The binder covers a largely hydrophobic surface of a DUF2922 domain-containing protein from Tepidibacillus, formed by one face of a helix and the strands and loops beside it. The binder is a nanobody, which reaches this surface through its CDR2 and CDR3 loops. All structures and binding effects described here come from computation rather than measurement.

Target sequence: MTVKTLELIFQTAEGKNATISIPDPVEPLDPAIVNQVMAQIVTKNIFQFTSGEIVAAVSARTIERTVTDIALA

Starting nanobody: QVQLVESGGGLVQTGDSLRLSCAASGRISSVPTMGWFRQAPGKERELVAAILWYLGLTYYADFAKGRFTISRDNAKNMLYLRMSSLKPEDTAVYYCAASSDLVPGLPADEYDYWGQGTQVTVSS

Predicted complex (target, then binder):
Amino acid sequence: MTVKTLELIFQTAEGKNATISIPDPVEPLDPAIVNQVMAQIVTKNIFQFTSGEIVAAVSARTIERTVTDIALA
Amino acid sequence: QVQLVESGGGLVQTGDSLRLSCAASGRISSVPTMGWFRQAPGKERELVAAILWYLGLTYYADFAKGRFTISRDNAKNMLYLRMSSLKPEDTAVYYCAASSDLVPGLPADEYDYWGQGTQVTVSS
Repeated sequence: MTVKTLELIFQTAEGKNATISIPDPVEPLDPAIVNQVMAQIVTKNIFQFTSGEIVAAVSARTIERTVTDIALA
Repeated sequence: QVQLVESGGGLVQTGDSLRLSCAASGRISSVPTMGWFRQAPGKERELVAAILWYLGLTYYADFAKGRFTISRDNAKNMLYLRMSSLKPEDTAVYYCAASSDLVPGLPADEYDYWGQGTQVTVSS
């Protein structure tokens, strides 16, 4: 079983990283659209983190996790 | 232009589950964000949940977290709201709305298109 997650990584006012995770993201991922979404998240600032408001976009990545069972007789 | 038609409302009992549907048609590519709002008598419309179609990014109001799930079927252009553990205070007209913005969770005045609404009544 493979699970994919899109992580949007931001910097907060206290200088720490904060991540917005999107499970099963809609593909294909256009980097230009991802960049536009992250810029608007910074501008609109509607997501709350304990380390303060989002002040900048840092990076975006996808994470894939695959689970393969070992058959036991 | 974008047309939105809600369905699935009705009278239910406290603790019940209900799924609302919204059929979207027209220039749907121009409205990447869709959401559900609700309005109880004498109150302002308030956001329930929203989703950015392109990435699947969601936003939920605090009262909806853990009880409501927004989803979208991109092939059918259908937006859904699954509501569980319904309470009398969830009684309201529920509206489907669409926006050209790329961030879900914005207030009602940022949404350009609206359905006619569907009544949800939760009895005690």

Numbering is sequential along each chain rather than following an antibody scheme, and residues belong to the binder unless assigned to the target. Each design is made from, and compared with, the running best, initially the starting nanobody.

## Design 1

Leu52Gly+Leu102Phe+Pro104Val changes leucines that rest on the target's helix, Leu52 at Val37 and Leu102 at Gln36, Val37 and Gln40, and a proline that grazes target Ile46. Predicted recognition is far poorer than in the running best. No reliable pose emerges, so the cause is unclear.

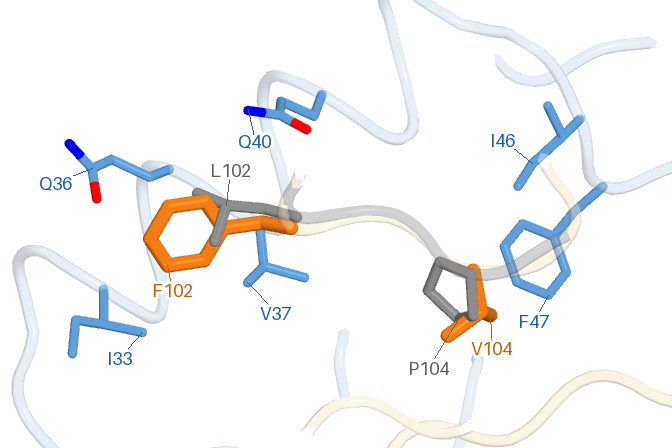
Leu102Phe+Pro104Val near target Gln36, Val37, Gln40 and Ile46, with old side chains gray, new ones orange and target residues blue. Here and below, any dashes link polar atoms that lie close in one sampled model; the text goes by what most predictions agree on, which may be fewer bonds.

## Design 2

Ser30Asp+Leu106Pro+Pro107Asp alters Leu106, which lies against target Lys44, and two positions without steady contacts. The replacements are predicted to spare affinity, and the running best stands. Pro106 only brushes target Ile46, while Glu110 forms a salt bridge with target Lys44, perhaps offsetting the lost packing.

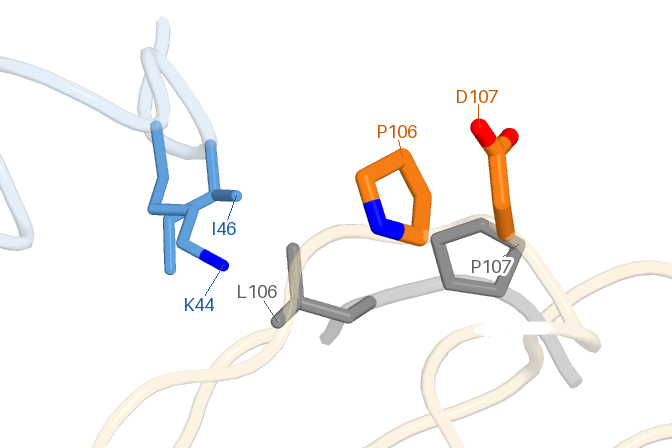
Leu106Pro+Pro107Asp beside target Lys44 and Ile46.

## Design 3

Leu55Ser+Leu57Asn+Pro104Arg replaces Leu55, which contacts target Leu6, Ile22 and Val37, Leu57, which contacts target Ile22 and Phe47, and the peripheral Pro104. The prediction is a large regression from the running best. The binder has no dependable placement, plausibly because small polar groups cover this hydrophobic patch poorly.

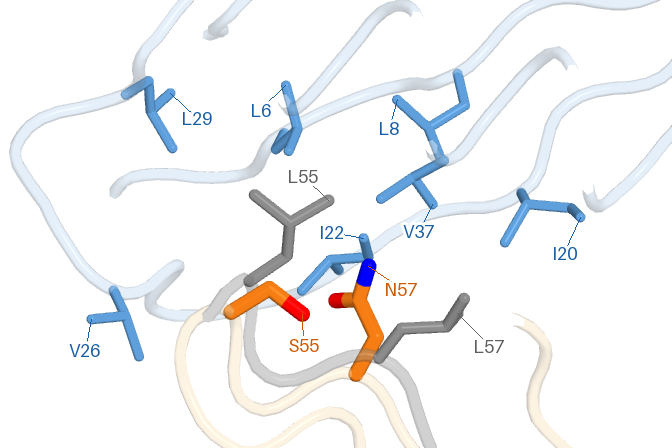
Leu55Ser+Leu57Asn overlaid on the earlier pose, near target Leu6, Ile22 and Val37.

## Design 4

Leu55Ala+Leu102Lys changes two leucines that meet target Val37, one from CDR2 and one from CDR3. One would expect this variant to bind far more weakly than the running best. Its pose is uncertain; alanine may leave a cavity, and lysine brings charge to a partly nonpolar surface.

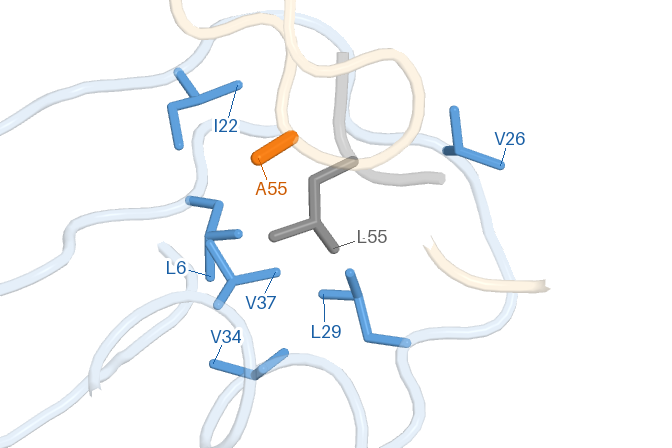
Leu55Ala among target Leu6, Ile22 and Val37.

## Design 5

Tyr54Ser+Asp101Ile+Gly105Leu replaces a tyrosine that packs against target Ile33 and hydrogen-bonds to the target backbone at Pro28 and Asp30, along with two marginal CDR3 residues. Affinity probably sinks far below the running best. Ser54 appears too short to keep those bonds. Leu105 reaches target Ile46, but Tyr59 and Val103 lose it, suggesting displaced rather than added packing.

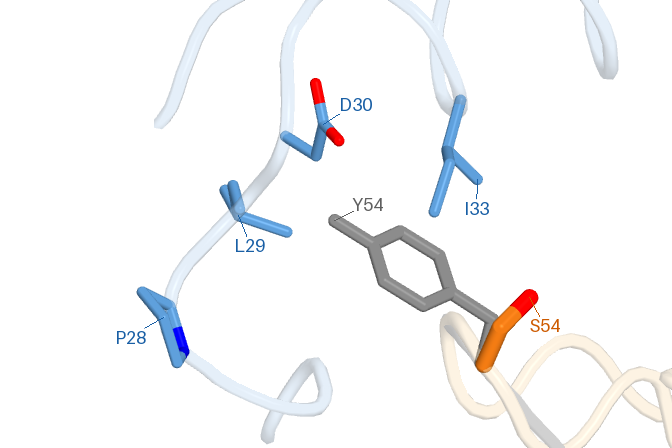
Tyr54Ser beside target Pro28, Asp30 and Ile33.

## Design 6

Leu52Phe+Leu55Pro changes both CDR2 leucines on target Val37; Leu55 also shares a backbone hydrogen bond with target Val26. According to the structural model, binding decreases sharply. Phe52 retains its contact and Pro55 the hydrogen bond, but Pro55 loses target Ile22 and Val37. The backbone bond alone seems insufficient.

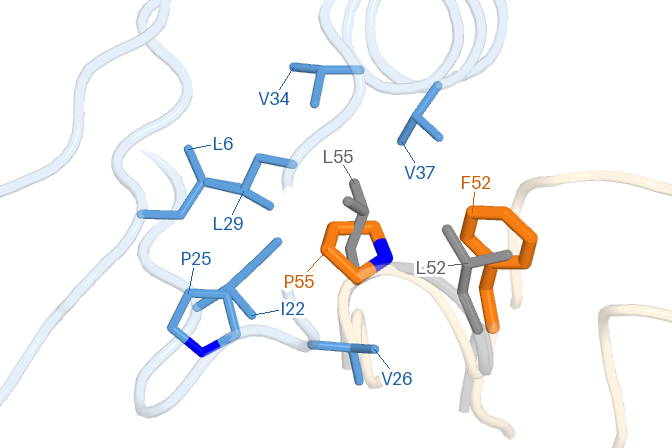
Leu52Phe+Leu55Pro near target Leu6, Ile22, Val26 and Val37.

## Design 7

Leu52Arg+Leu102Gln+Val103Asn replaces two leucines on target Val37 and a valine lying against target Gln40, Ile41, Lys44 and Ile46. Modelled recognition is much poorer than in the running best. No convincing complex forms, probably because so much nonpolar contact turns polar at once.

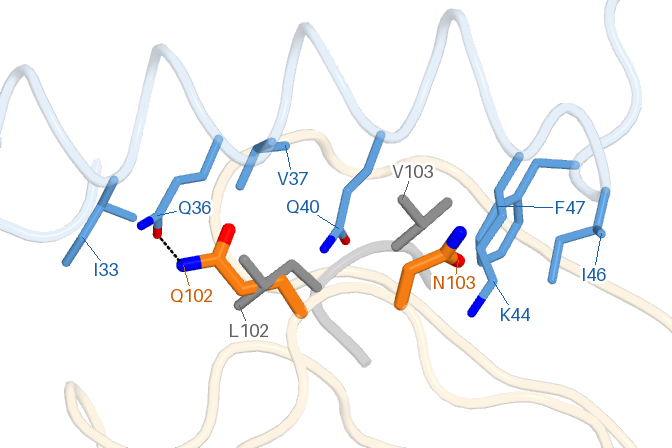
Leu102Gln+Val103Asn near target Val37, Gln40, Lys44 and Ile46.

## Design 8

Tyr59Gly+Leu102Gly+Gly105Ser removes the tyrosine ring from target Ile46 and Phe47 and the leucine from the target's helix, and alters a glycine skimming target Ile46. The replacements severely compromise predicted affinity. Gly59 makes no lasting contact, and a backbone hydrogen bond from Gly102 to target Gln40 apparently cannot repay the lost packing.

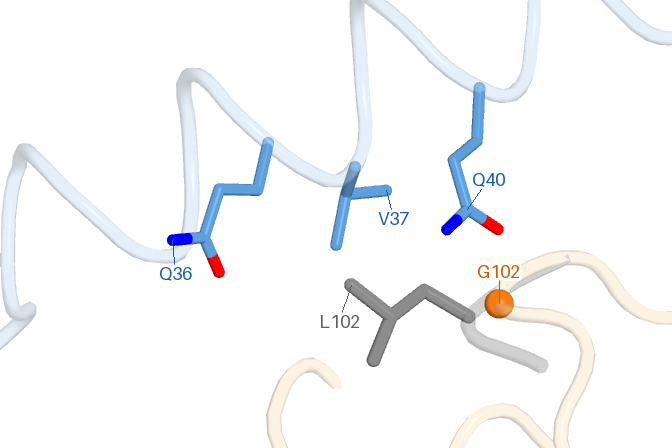
Leu102Gly against target Gln36, Val37 and Gln40.

## Design 9

Leu55Phe+Val103Leu enlarges the residue on target Leu6, Ile22 and Val37 and the one on target Gln40, Ile41, Lys44 and Ile46. The prediction is an improvement, and this becomes the running best. Phe55 additionally reaches target Leu29, Ile33 and Val34. Leu103 keeps target Gln40, Ile41 and Ile46, while Glu110 pairs with target Lys44. Fuller hydrophobic packing is a likely reason, though neither replacement is tested alone.

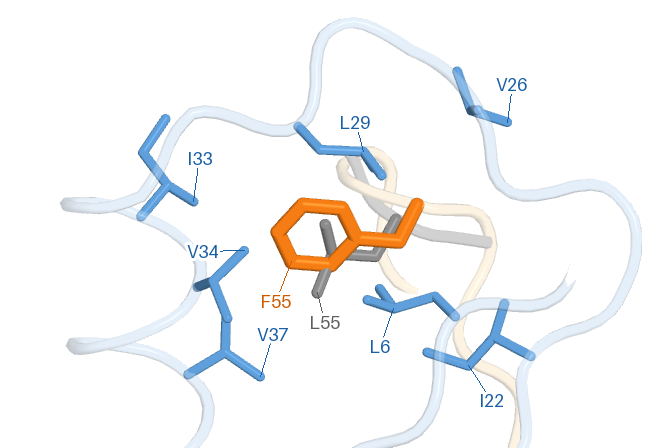
Leu55Phe among target Leu6, Ile22, Leu29, Ile33, Val34 and Val37.

## Design 10

Leu102Met+Leu103Ile reshapes the leucine on target Gln36 and Val37 and its neighbour on target Gln40, Ile41 and Ile46. One would expect weaker binding than from the running best. Met102 adds target Ile33 and Ile103 adds target Lys44, but the Glu110 salt bridge disappears. Leucine's shape may fit better despite touching less.

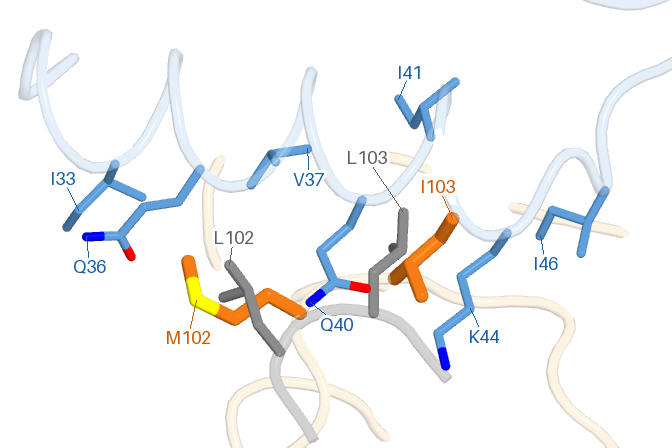
Leu102Met+Leu103Ile along target Ile33, Val37, Gln40, Ile41 and Ile46.

## Design 11

Phe55Leu+Leu106Phe+Pro107Arg restores leucine where the ring spans the target's helix and strands, and changes Leu106, now just brushing target Asn45, and the noncontacting Pro107. Affinity probably rises, and this design becomes the running best. Leu55 packs only against target Ile22 and Val37, but Phe106 settles on target Ile46 and Tyr54 gains contacts with target Val26 and Asp30. These gains may outweigh the smaller footprint at position 55.

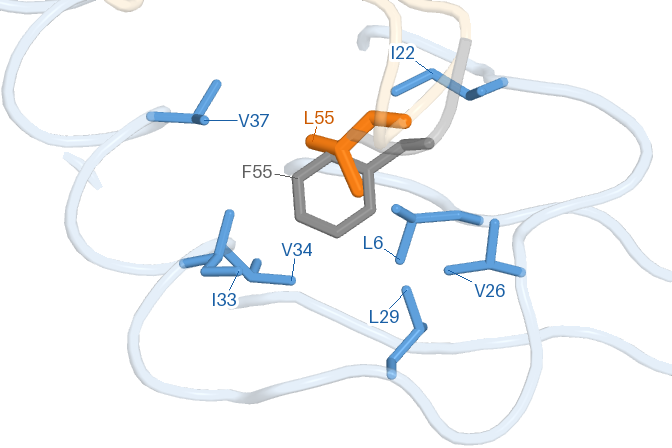
Phe55Leu among target Ile22, Leu29, Ile33 and Val37.

## Design 12

Leu52Asn+Leu57Ser replaces the leucine on target Val37 and the one on target Ile22 and Phe47. According to the structural model, binding falls steeply, and no credible pose remains. As in design 3, losing the hydrophobic Leu57 is a plausible cause, though it is not isolated.

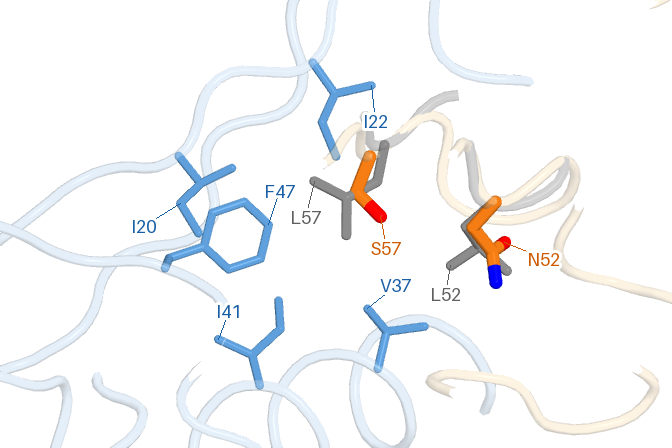
Leu52Asn+Leu57Ser superimposed on the earlier pose, near target Ile22, Val37 and Phe47.

## Design 13

Gly56Lys+Asp101Ile changes residues that lightly touch target Ile22 and Lys44, respectively. Predicted recognition is poorer than in the running best. Lys56 gains a salt bridge and a backbone contact through hydrogen bonding with target Asp24, but Leu55 loses target Ile22. An exposed ion pair may be worth less than the packing surrendered.

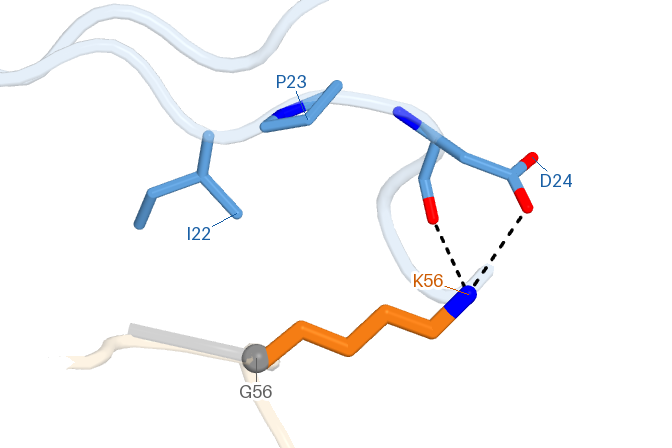
Gly56Lys beside target Ile22, Pro23 and Asp24.

## Design 14

Tyr54Asn+Leu103Ile+Pro104Val alters the tyrosine on target Val26, Asp30 and Ile33, the leucine on target Gln40, Ile41 and Ile46, and the adjacent, weakly contacting proline. The replacements greatly compromise computed affinity. Ile103 touches more of the target's helix, but Asn54 hardly reaches the target and Leu55 loses target Ile22, suggesting a loosened CDR2.

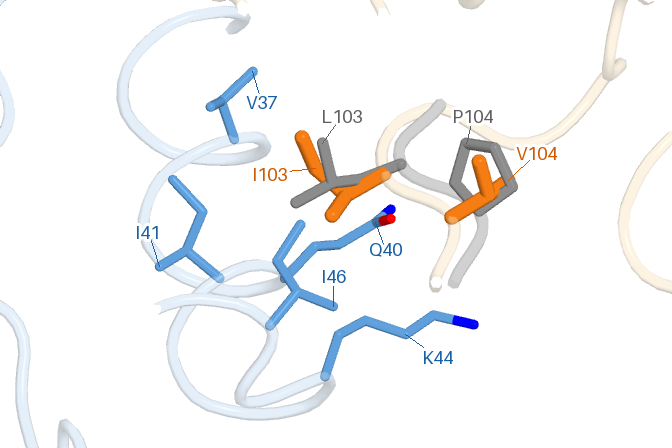
Leu103Ile+Pro104Val near target Val37, Gln40, Ile41, Lys44 and Ile46.

## Design 15

Pro32Lys+Leu52Gln+Ser100Thr changes Leu52, on target Val37, and two residues without steady contacts. The prediction is an improvement, making this the running best. Gln52 still packs against target Val37, so this position tolerates a polar group. Leu57 gains target Ile41 while Leu102 loses target Gln40; the contacts do not clearly explain the gain.

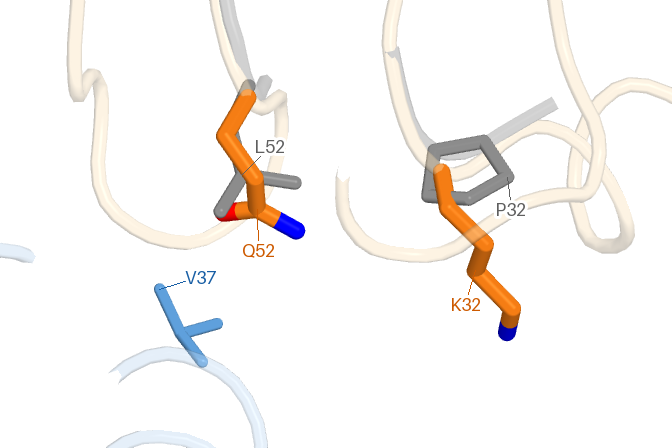
Pro32Lys+Leu52Gln, with target Val37.

## Design 16

Tyr54Trp+Leu102Pro+Leu103Val replaces the tyrosine hydrogen-bonded to the backbone of target Asp30 and both CDR3 leucines on the target's helix. One would expect far weaker binding than from the running best. Trp54 keeps only target Ile33, Pro102 loses target Val37, and Val103 loses target Ile41 and Ile46. The missing hydroxyl and shorter CDR3 side chains may all contribute.

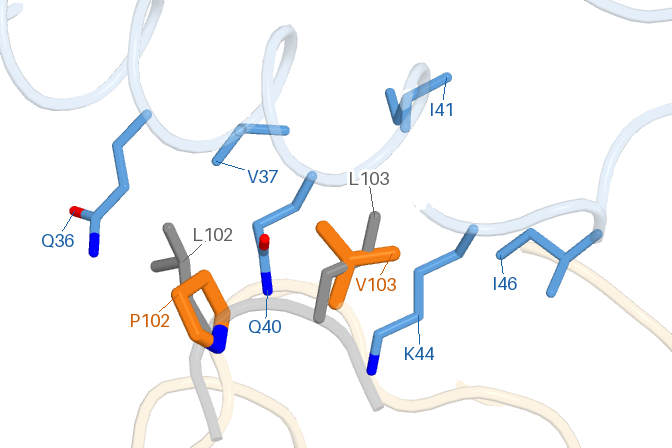
Leu102Pro+Leu103Val along target Gln36, Val37, Gln40, Ile41 and Ile46.

## Design 17

Tyr54Asn+Phe106Ile+Glu110Asp changes the same tyrosine, the ring on target Ile46 and a glutamate grazing target Lys44. Affinity probably sinks below the running best. Asn54 retains only target Ile33, and neither Ile106 nor Asp110 holds a contact, consistent with all three being too short.

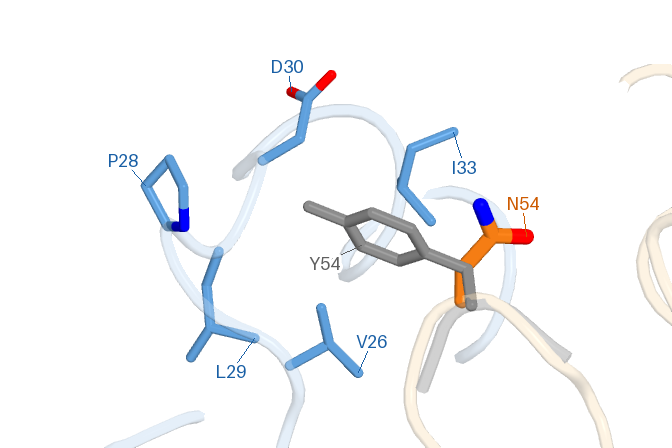
Tyr54Asn beside target Val26, Asp30 and Ile33.

## Design 18

Leu57Lys+Tyr59Val+Gly105Phe replaces the leucine on target Ile22, Ile41 and Phe47, the tyrosine on target Ile46 and Phe47, and a glycine near target Lys44 and Ile46. According to the structural model, binding decreases greatly. No trustworthy pose results; charge on the hydrophobic patch, a lost ring or crowding could each be responsible.

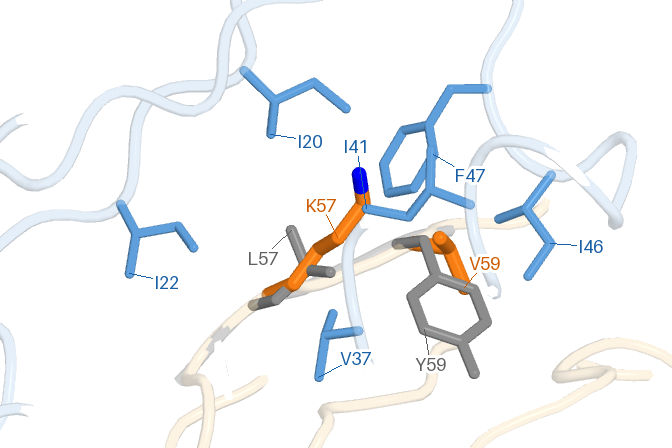
Leu57Lys+Tyr59Val placed on the earlier pose, near target Ile22, Ile41, Ile46 and Phe47.

## The final design

Design 15 is the best overall, with a confidently modelled interface and far better predicted binding than the start. It carries Pro32Lys+Leu52Gln+Ser100Thr+Val103Leu+Leu106Phe+Pro107Arg.

Final sequence: QVQLVESGGGLVQTGDSLRLSCAASGRISSVKTMGWFRQAPGKERELVAAIQWYLGLTYYADFAKGRFTISRDNAKNMLYLRMSSLKPEDTAVYYCAASTDLLPGFRADEYDYWGQGTQVTVSS

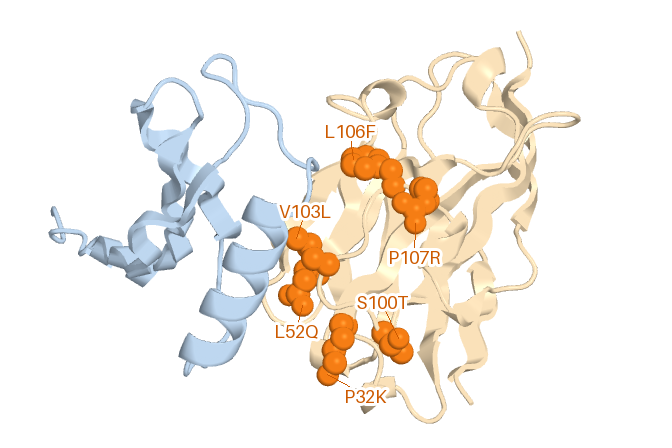
The final complex, with the target pale blue, the binder pale orange and side chains that differ from the start as orange spheres.

## What the target asks of a binder

Because replacements come in groups, preferences at single positions are inferences. In CDR2, the predictions favor tyrosine at 54, whose ring packs against target Ile33 and whose hydroxyl can reach the target backbone at Asp30. They favor leucine or phenylalanine at 55, over target Ile22 and Val37, and Leu57 and Tyr59 around target Phe47. Position 52 accepts leucine or glutamine against target Val37.

In CDR3, they favor leucines at 102 and 103 along the target's helix and phenylalanine at 106 on target Ile46. An acidic residue can pair with target Lys44, as Asp101 does in the final design.

They disfavor small or polar residues at 55, 57 and 102, any of the tested substitutes for Tyr54 or Tyr59, and new peripheral contacts gained at the expense of central hydrophobic packing.